The target is a four helix bundle protein from Polyangium.

Target sequence: MAGDAAGVAEQIERKDSDLARQLRRAMHSVALNTAEGAGNVAGHKRQRYQSALGSACEVLACIQVAQAMRYIGGVDARVLERMDHVIATLGRLVYRRTS

Starting nanobody, numbered sequentially along the chain: QVQLVESGGGLVQAGGSLRLSCAASRRTDSIHVMAWFRQAPGKEREFVAKILWYGSLTTYGDSVKGRFTISRDNAEYLVYLQMDSLKPEDTAVYYCAASTSLLSFLSNYGFDYWGQGTQVTVSS

In silico complex, binder last:
């Protein structure tokens, strides 16, 4: 996530450094909270994955703003595929149906 | 394959409210984005609202922002469109749509699954 989206942040930086900073912070938060969830005891794992999912949504929101402001034309398909995977994985961990 | 069924359409007076529902099939684990679109007679299909299936991020079309609210119930496989302060211009067939790709959240394209639509008519 963080390394994959770095190019998007660089494109945004030229137009809006605050938005680029927000995007970079969100990307780092996804990685950090995902790693913390994997290493935590069961009672705290879901909270960390929820935080990671929220940060992933913030990455999307930053990209959406950047597109609306025409700072970028689009997003590399590989970045989108990795975001699809991360969000689906985190979503299944957070919204998993258990008896 | 995902199946989508809309309900809640009908006739309402201007200034009124309606809530549309969209029931998604139980095979929704591949869905990333759910959306509502509408099409008035003689016009092209128009984006209304969309929501991430996993998360709370939403986006609205300019013509409905502040009046309509999209929400979801993952446990019941439902998506809602609450429509308040309705205007005659909101008269259209409303479609529920779904996508397996985040591209559809970043654009209004790539929705692979569509319901049959439900008519909303707003009288003056």
């Amino acid at each position: 996530m963080a390394g994959d989206a770095a190019g998007v942040a660089e494109q945004i930086e030229r137009k809006d450094s605050d938005l680029a900073r927000q995007l970079r912070r969100a990307m780092h938060s996804v990685a950090l909270n995902t790693a913390e969830g994997a290493g935590n005891v069961a009672g705290h794992k879901r909270q960390r994955y929820q935080s990671a999912l929220g940060s992933a949504c913030e990455v999307l929101a930053c990209i959406q703003v950047a597109q609306a402001m025409r700072y970028i034309g689009g997003v590399d398909a590989r970045v989108l595929e990795r975001m699809d995977h991360v969000i689906a994985t985190l979503g299944r961990l957070v919204y998993r149906r258990t008896s | 394959q995902v199946q989508l069924v809309e309900s809640g359409g009908g006739l309402v007076q201007a200034g009124g409210s309606l809530r549309l529902s969209c029931a998604a099939s139980r095979r929704t684990d591949s869905i990333h984005v759910m959306a509502w679109f509408r099409q008035a007679p003689g016009k092209e299909r128009e984006f209304v609202a969309k929501i991430l299936w996993y998360g709370s991020l939403t986006t609205y079309g300019d013509s409905v922002k502040g009046r309509f609210t999209i929400s979801r119930d993952n446990a019941e496989y439902l998506v809602y469109l609450q429509m308040d302060s309705l205007k005659p211009e909101d008269t259209a067939v409303y479609y529920c749509a779904a996508s397996t790709s985040l591209l559809s959240f970043l654009s209004n394209y790539g929705f692979d699954y569509w319901g049959q639509g439900t008519q909303v008519t707003v009288s003056s």

All structures and outcomes below were predicted by computation, and none was measured in an experiment.

## Design 1: Ser99→Ala

The binder's Ser99, in CDR3, had no consistent contact with the target. Ser99→Ala appeared beneficial to predicted binding, and this design became the template for further replacements.

Alanine made no steady contact either, although the binder's Tyr54 now reached target Ile87. Removing the hydroxyl may have helped the loop settle, but the contacts offered no direct explanation.

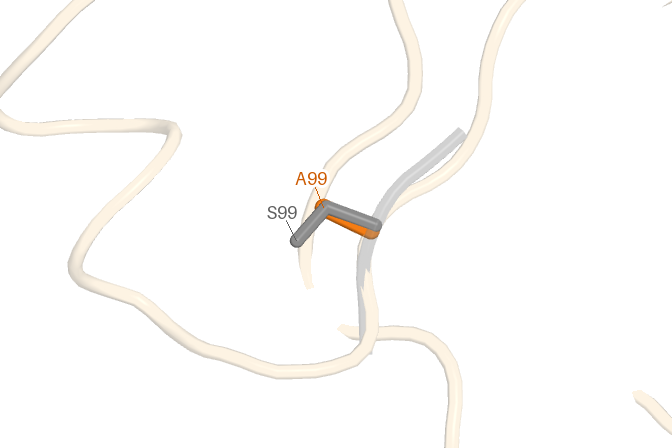
Ser99→Ala, with no target residue near enough to draw; in the close-ups, the old side chain is gray, the new one orange and target residues blue. Throughout, dashed lines are the polar contacts of just the one model drawn; the description keeps to bonds found in a majority of the models.

## Design 2: Leu102→Tyr

The binder's Leu102, in CDR3, lay against target Leu60, Met83 and Asp84, and its backbone hydrogen-bonded to Asp84. Compared with the template, the Leu102→Tyr variant was predicted to bind far more weakly.

No reliable binding pose emerged. Tyrosine's long, rigid ring and polar tip probably could not fit a largely nonpolar space that suited leucine.

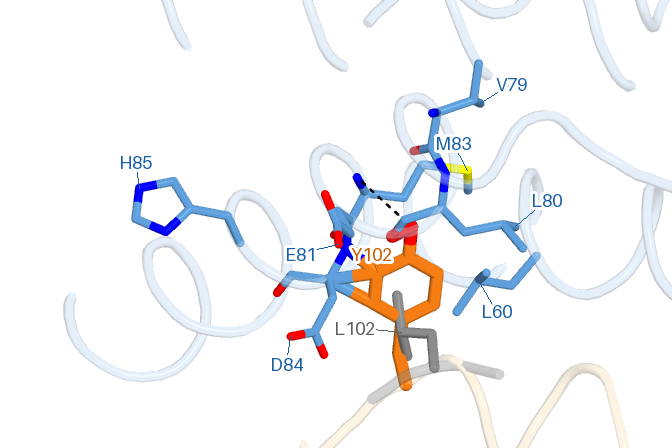
Leu102→Tyr among target residues including Leu60, Met83 and Asp84.

## Design 3: Tyr54→Lys

In CDR2, the binder's Tyr54 covered target Ile87, Ala88, Gly91 and Tyr95. When Tyr54→Lys was set against the template, its modelled binding was greatly inferior.

The binder could not be placed with confidence. Alanine and glycine leave a shallow patch on a helix where a ring can lie flat, and a flexible, charged lysine was probably a poor substitute.

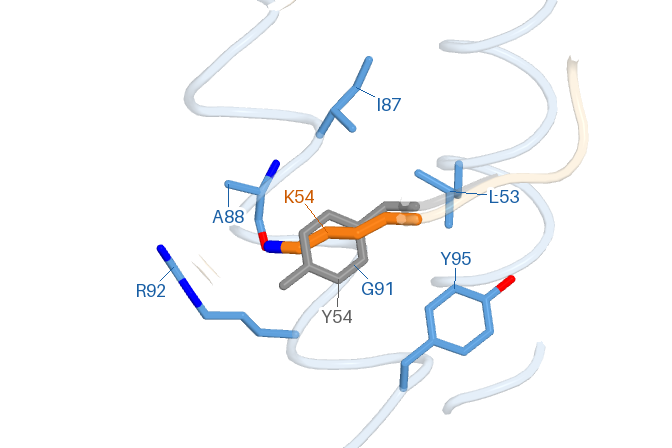
Tyr54→Lys laid onto the template's pose, with target Ile87, Ala88, Gly91 and Tyr95.

## Design 4: Leu106→Asn

The binder's Leu106, in CDR3, rested on target Ile63 and Gln64. For Leu106→Asn, the prediction was binding much weakened relative to the template.

The resulting pose was too uncertain to read. Asparagine branches like leucine but ends in a polar amide, which likely could not reproduce the hydrophobic fit against Ile63.

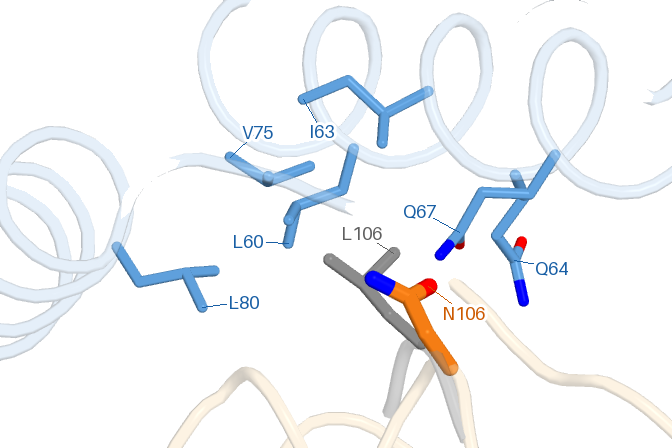
Leu106→Asn laid onto the template's pose, near target Leu60, Ile63 and Gln64.

## Design 5: Phe105→Leu

The neighbouring binder residue, Phe105, leaned on target Gln64. Predicted binding after Phe105→Leu was far weaker.

Again there was no dependable pose. Leucine is also hydrophobic, so the loss suggested that the ring's size or flat face mattered.

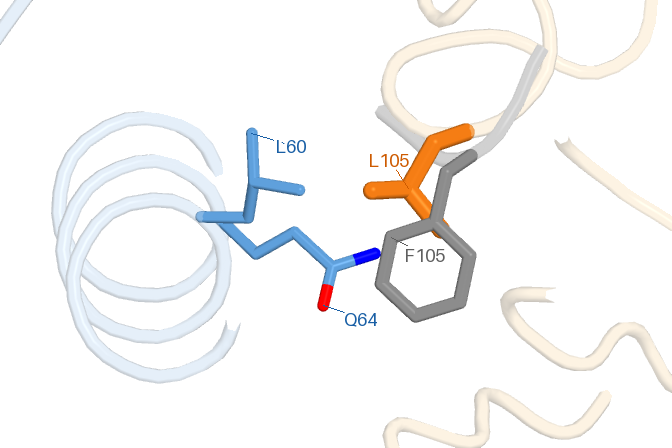
Phe105→Leu beside target Leu60 and Gln64.

## Design 6: Asp29→Gln

The binder's Asp29, in CDR1, hydrogen-bonded through its backbone to target Arg92. With Asp29→Gln, the binder was expected to bind about as tightly, and the template kept aspartate.

Glutamine preserved the same bond. Because the backbone made the contact, the side chain's charge seemed to matter little, even near an arginine.

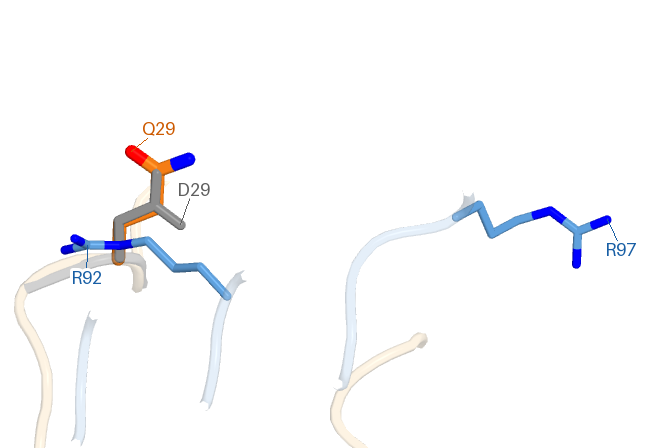
Asp29→Gln with target Arg92 and Arg97.

## Design 7: Leu57→Pro

The binder's Leu57, in CDR2, sat against target Leu60 and Ala61. Leu57→Pro appeared severely detrimental to predicted binding.

No convincing complex was found. Proline has less reach than leucine, restricts the backbone and lacks an amide hydrogen, so it may have both lost packing and distorted the loop.

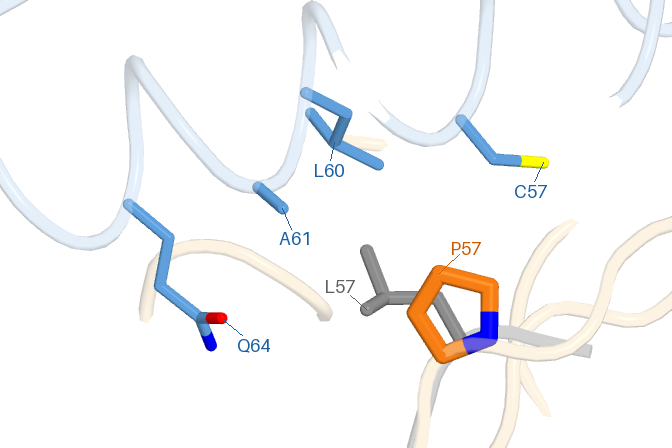
Leu57→Pro facing target Cys57, Leu60, Ala61 and Gln64.

## Design 8: Leu106→Gly

This replacement removed the side chain with which the binder's Leu106 met target Ile63 and Gln64. Next to the template, the Leu106→Gly variant was computed to bind much more weakly.

Its position on the target was unresolved. Glycine presumably left a gap and loosened the loop; like asparagine, it could not supply leucine's nonpolar surface.

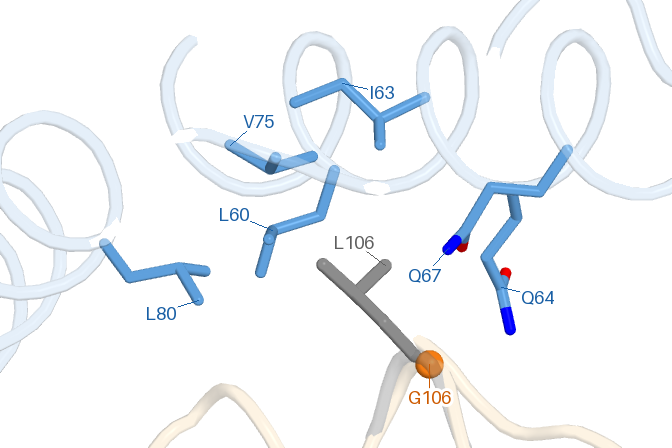
Leu106→Gly laid onto the template's pose, near target Leu60, Ile63 and Gln64.

## Design 9: Ser56→Pro

The binder's Ser56, in CDR2, had no lasting contact with the target. Measured against the template in prediction, Ser56→Pro showed superior binding, and it was carried forward with Ala99.

Pro56 touched target Cys57, and the binder's Ser101 gained a hydrogen bond to target Asp84. The ring probably added nonpolar contact while steadying the CDR2 turn. The contrast with position 57 showed how much proline's effect can depend on its exact place in a loop.

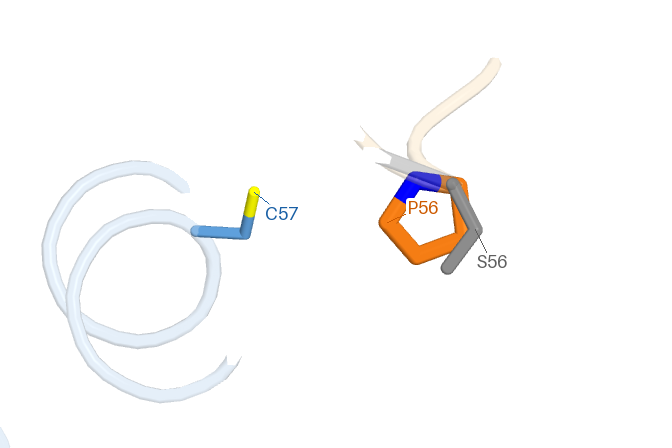
Ser56→Pro next to target Cys57.

## Design 10: Leu106→Ile

In the new template, the binder's Leu106 contacted target Leu60, Ile63 and Gln64. The computed verdict on Leu106→Ile was sharply weakened binding.

Isoleucine kept Leu60 and Gln64 but exchanged Ile63 for Gln67. The binder's Leu102 gained contact with target Leu60 and its Phe105 backbone bonded to target Gln64, while the bond from Ser101 to target Asp84 disappeared. Isoleucine branches closer to the backbone than leucine, and that difference in shape likely shifted CDR3.

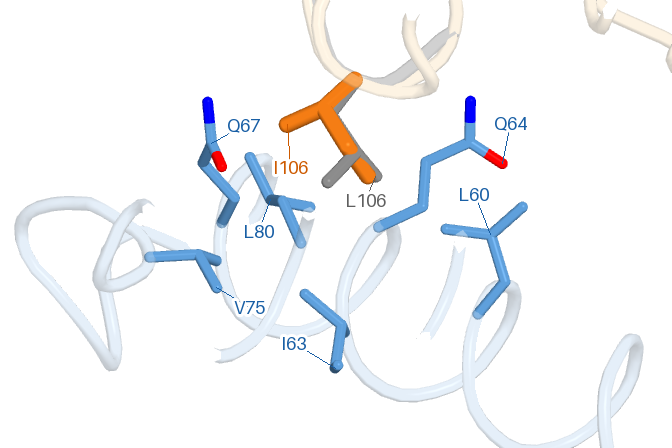
Leu106→Ile with target Leu60, Ile63, Gln64 and Gln67.

## Design 11: Leu103→Arg

The binder's Leu103, in CDR3, touched only target Leu80. Modelled binding after Leu103→Arg was stronger, so Arg103 joined Ala99 and Pro56 in the template.

Arginine still lay against Leu80, probably using its hydrocarbon stem while its charged tip stayed in water. No new salt bridge or hydrogen bond appeared, so the contacts left the gain unexplained.

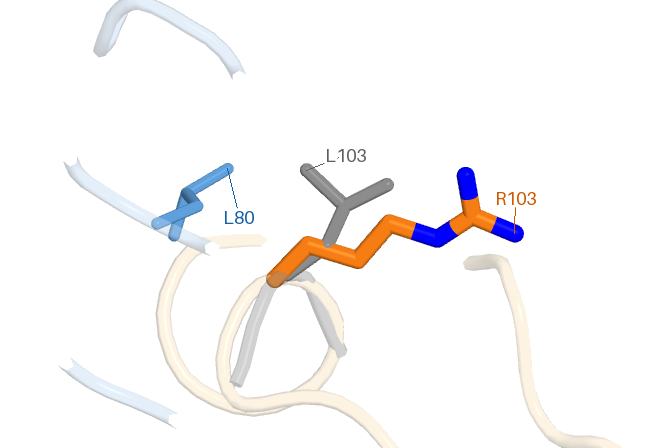
Leu103→Arg beside target Leu80.

## Design 12: Leu57→Lys

The binder's Leu57 now spanned target Cys57, Leu60 and Ala61. With Leu57→Lys, the binder was expected to bind less tightly.

Lysine only grazed Ala61. The binder's Pro56 also lost target Cys57, although its Leu102 picked up target Leu60. This nonpolar patch seemed to need leucine's branched end, which a slender, charged chain lacks.

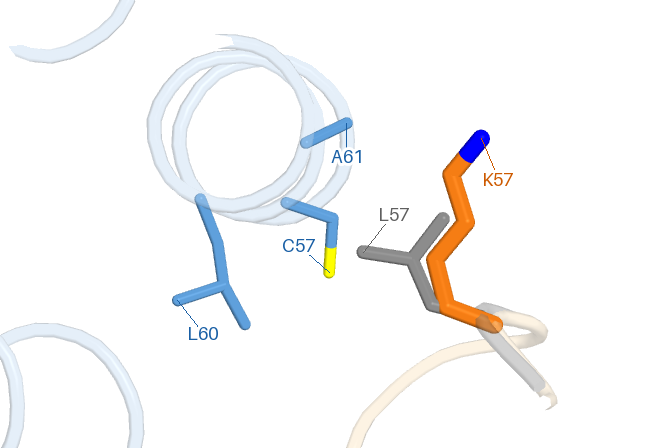
Leu57→Lys with target Cys57, Leu60 and Ala61.

## Design 13: Tyr54→Ala

The ring of the binder's Tyr54 lay across target Ala88, Gly91 and Tyr95. Tyr54→Ala appeared highly detrimental to binding in the model.

Ala54 made just a backbone hydrogen bond to Tyr95. The binder's His32 lost its bond to the backbone of target Asp84 and its contact with target Ile87, and Pro56 left target Cys57. Together with the lysine result, this suggested that the ring both covered its own patch and helped seat nearby loops.

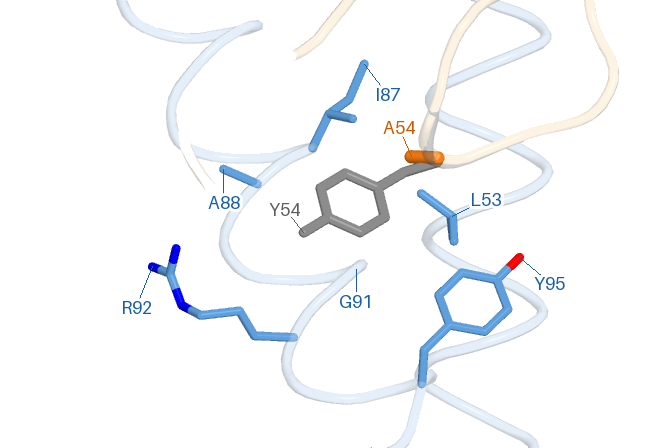
Tyr54→Ala opposite target Ala88, Gly91 and Tyr95.

## Design 14: Leu106→Ile

This replacement was tried again with Arg103 present, the binder's Leu106 still touching target Leu60, Ile63 and Gln64. Versus the template, the Leu106→Ile variant was predicted to bind far more weakly.

This time isoleucine kept Leu60 and Ile63 but exchanged Gln64 for Gln67. The binder's Phe105 backbone again bonded to target Gln64, Ser101 again lost target Asp84, and both His32 and Leu102 lost target Ile87. The repeated disturbance suggested that this site required leucine's shape as well as its hydrophobicity.

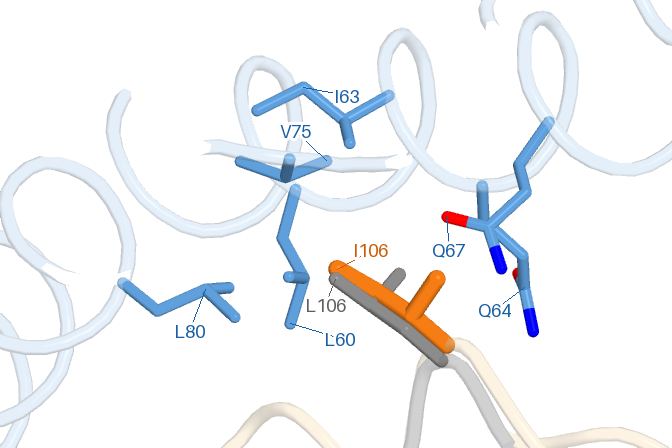
Leu106→Ile surrounded by target residues including Leu60, Ile63, Gln64 and Gln67.

## Design 15: Leu57→Ile

The same exchange was made at the binder's Leu57, which contacted target Cys57, Leu60 and Ala61. Set against the template, Leu57→Ile had inferior predicted binding.

Isoleucine held Cys57 and Ala61 but missed Leu60. Lysine had missed it too, so reaching Leu60 was plausibly part of leucine's advantage.

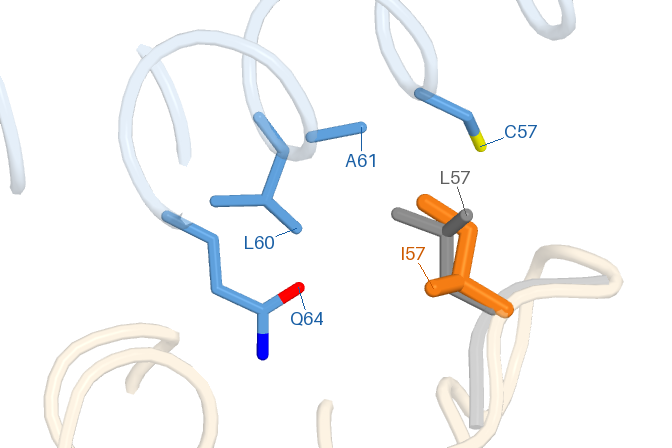
Leu57→Ile with target Cys57, Leu60, Ala61 and Gln64.

## Design 16: Phe105→Met

The binder's Phe105 was packed against target Leu60 and Gln64. For Phe105→Met, the calculation indicated greatly weakened binding relative to the template.

Methionine retained Leu60 but met Gln64 through a backbone hydrogen bond instead of packing. The binder's Leu52 gained target Cys57, its Leu57 traded target Cys57 for Gln64, and its Arg103 lost target Leu80. Like leucine, methionine apparently could not stand in for a broad, rigid ring.

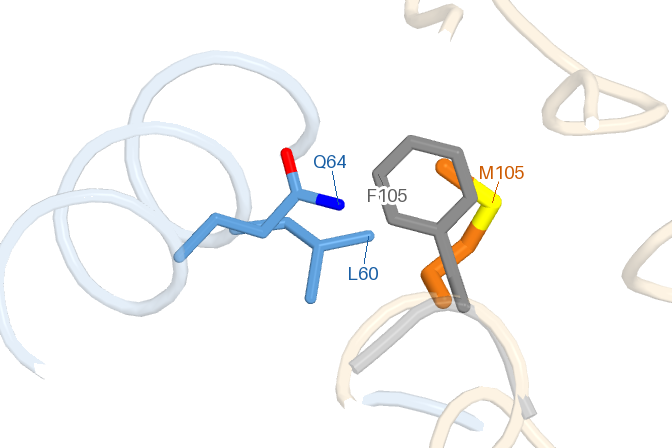
Phe105→Met beside target Leu60 and Gln64.

## Design 17: Arg103→Ala

The binder's Arg103 rested on target Leu80. Expected binding after Arg103→Ala was much weaker, and the template kept arginine.

Alanine scarcely reached Leu80, and the binder's His32 and Leu102 both lost target Ile87. Since leucine and arginine each covered Leu80, sufficient side-chain length seemed to be the basic requirement.

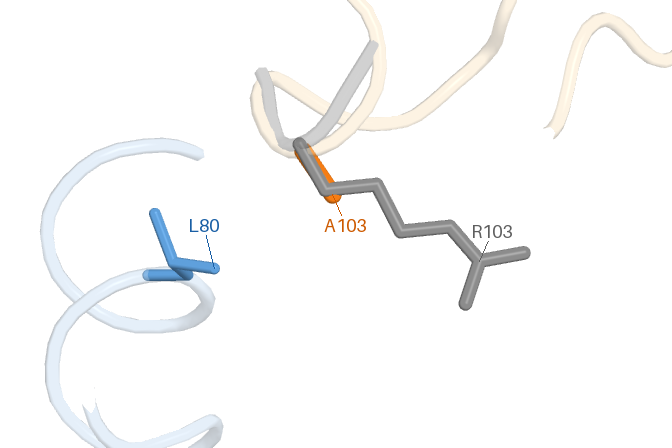
Arg103→Ala next to target Leu80.

## What the predictions favored

The best design combined Ser99→Ala, Ser56→Pro and Leu103→Arg. It had a confidently modelled interface and was predicted to bind far better than the starting nanobody.

Final sequence: QVQLVESGGGLVQAGGSLRLSCAASRRTDSIHVMAWFRQAPGKEREFVAKILWYGPLTTYGDSVKGRFTISRDNAEYLVYLQMDSLKPEDTAVYYCAAATSLRSFLSNYGFDYWGQGTQVTVSS

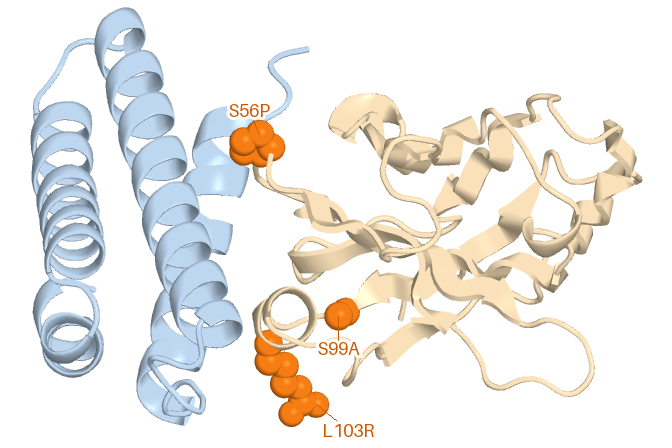
The final complex, with the target pale blue, the binder pale orange and the side chains that differ from the start as orange spheres.

The predictions favored closely fitted nonpolar side chains on the target's helices. In CDR3, that meant Leu102 against target Met83, Asp84 and Ile87, the Phe105 ring against target Leu60 and Gln64, and Leu106 against target Leu60, Ile63 and Gln64. Position 103 needed enough length to cover target Leu80, with arginine preferred. In CDR2, they favored the Tyr54 ring over target Ala88, Gly91 and Tyr95, Pro56 beside target Cys57, and Leu57 reaching target Leu60. Alanine was preferred to serine at binder position 99, while position 29 accepted aspartate or glutamine.

Hydrogen bonds accompanied this packing: the binder's His32, Ser101 and Leu102 backbone to target Asp84, its Thr59 to target Gln64, and its framework Arg72 to target Tyr95. His32, Thr59, Arg72 and Ser101 were never replaced, so their importance remained untested.

The predictions argued against giving up either aromatic ring, enlarging Leu102 to tyrosine, shortening positions 103 or 106, and putting lysine or proline at 57 or asparagine at 106. Even isoleucine for leucine was disfavored at 57 and 106, suggesting that this target demanded the right shape as much as the right chemistry.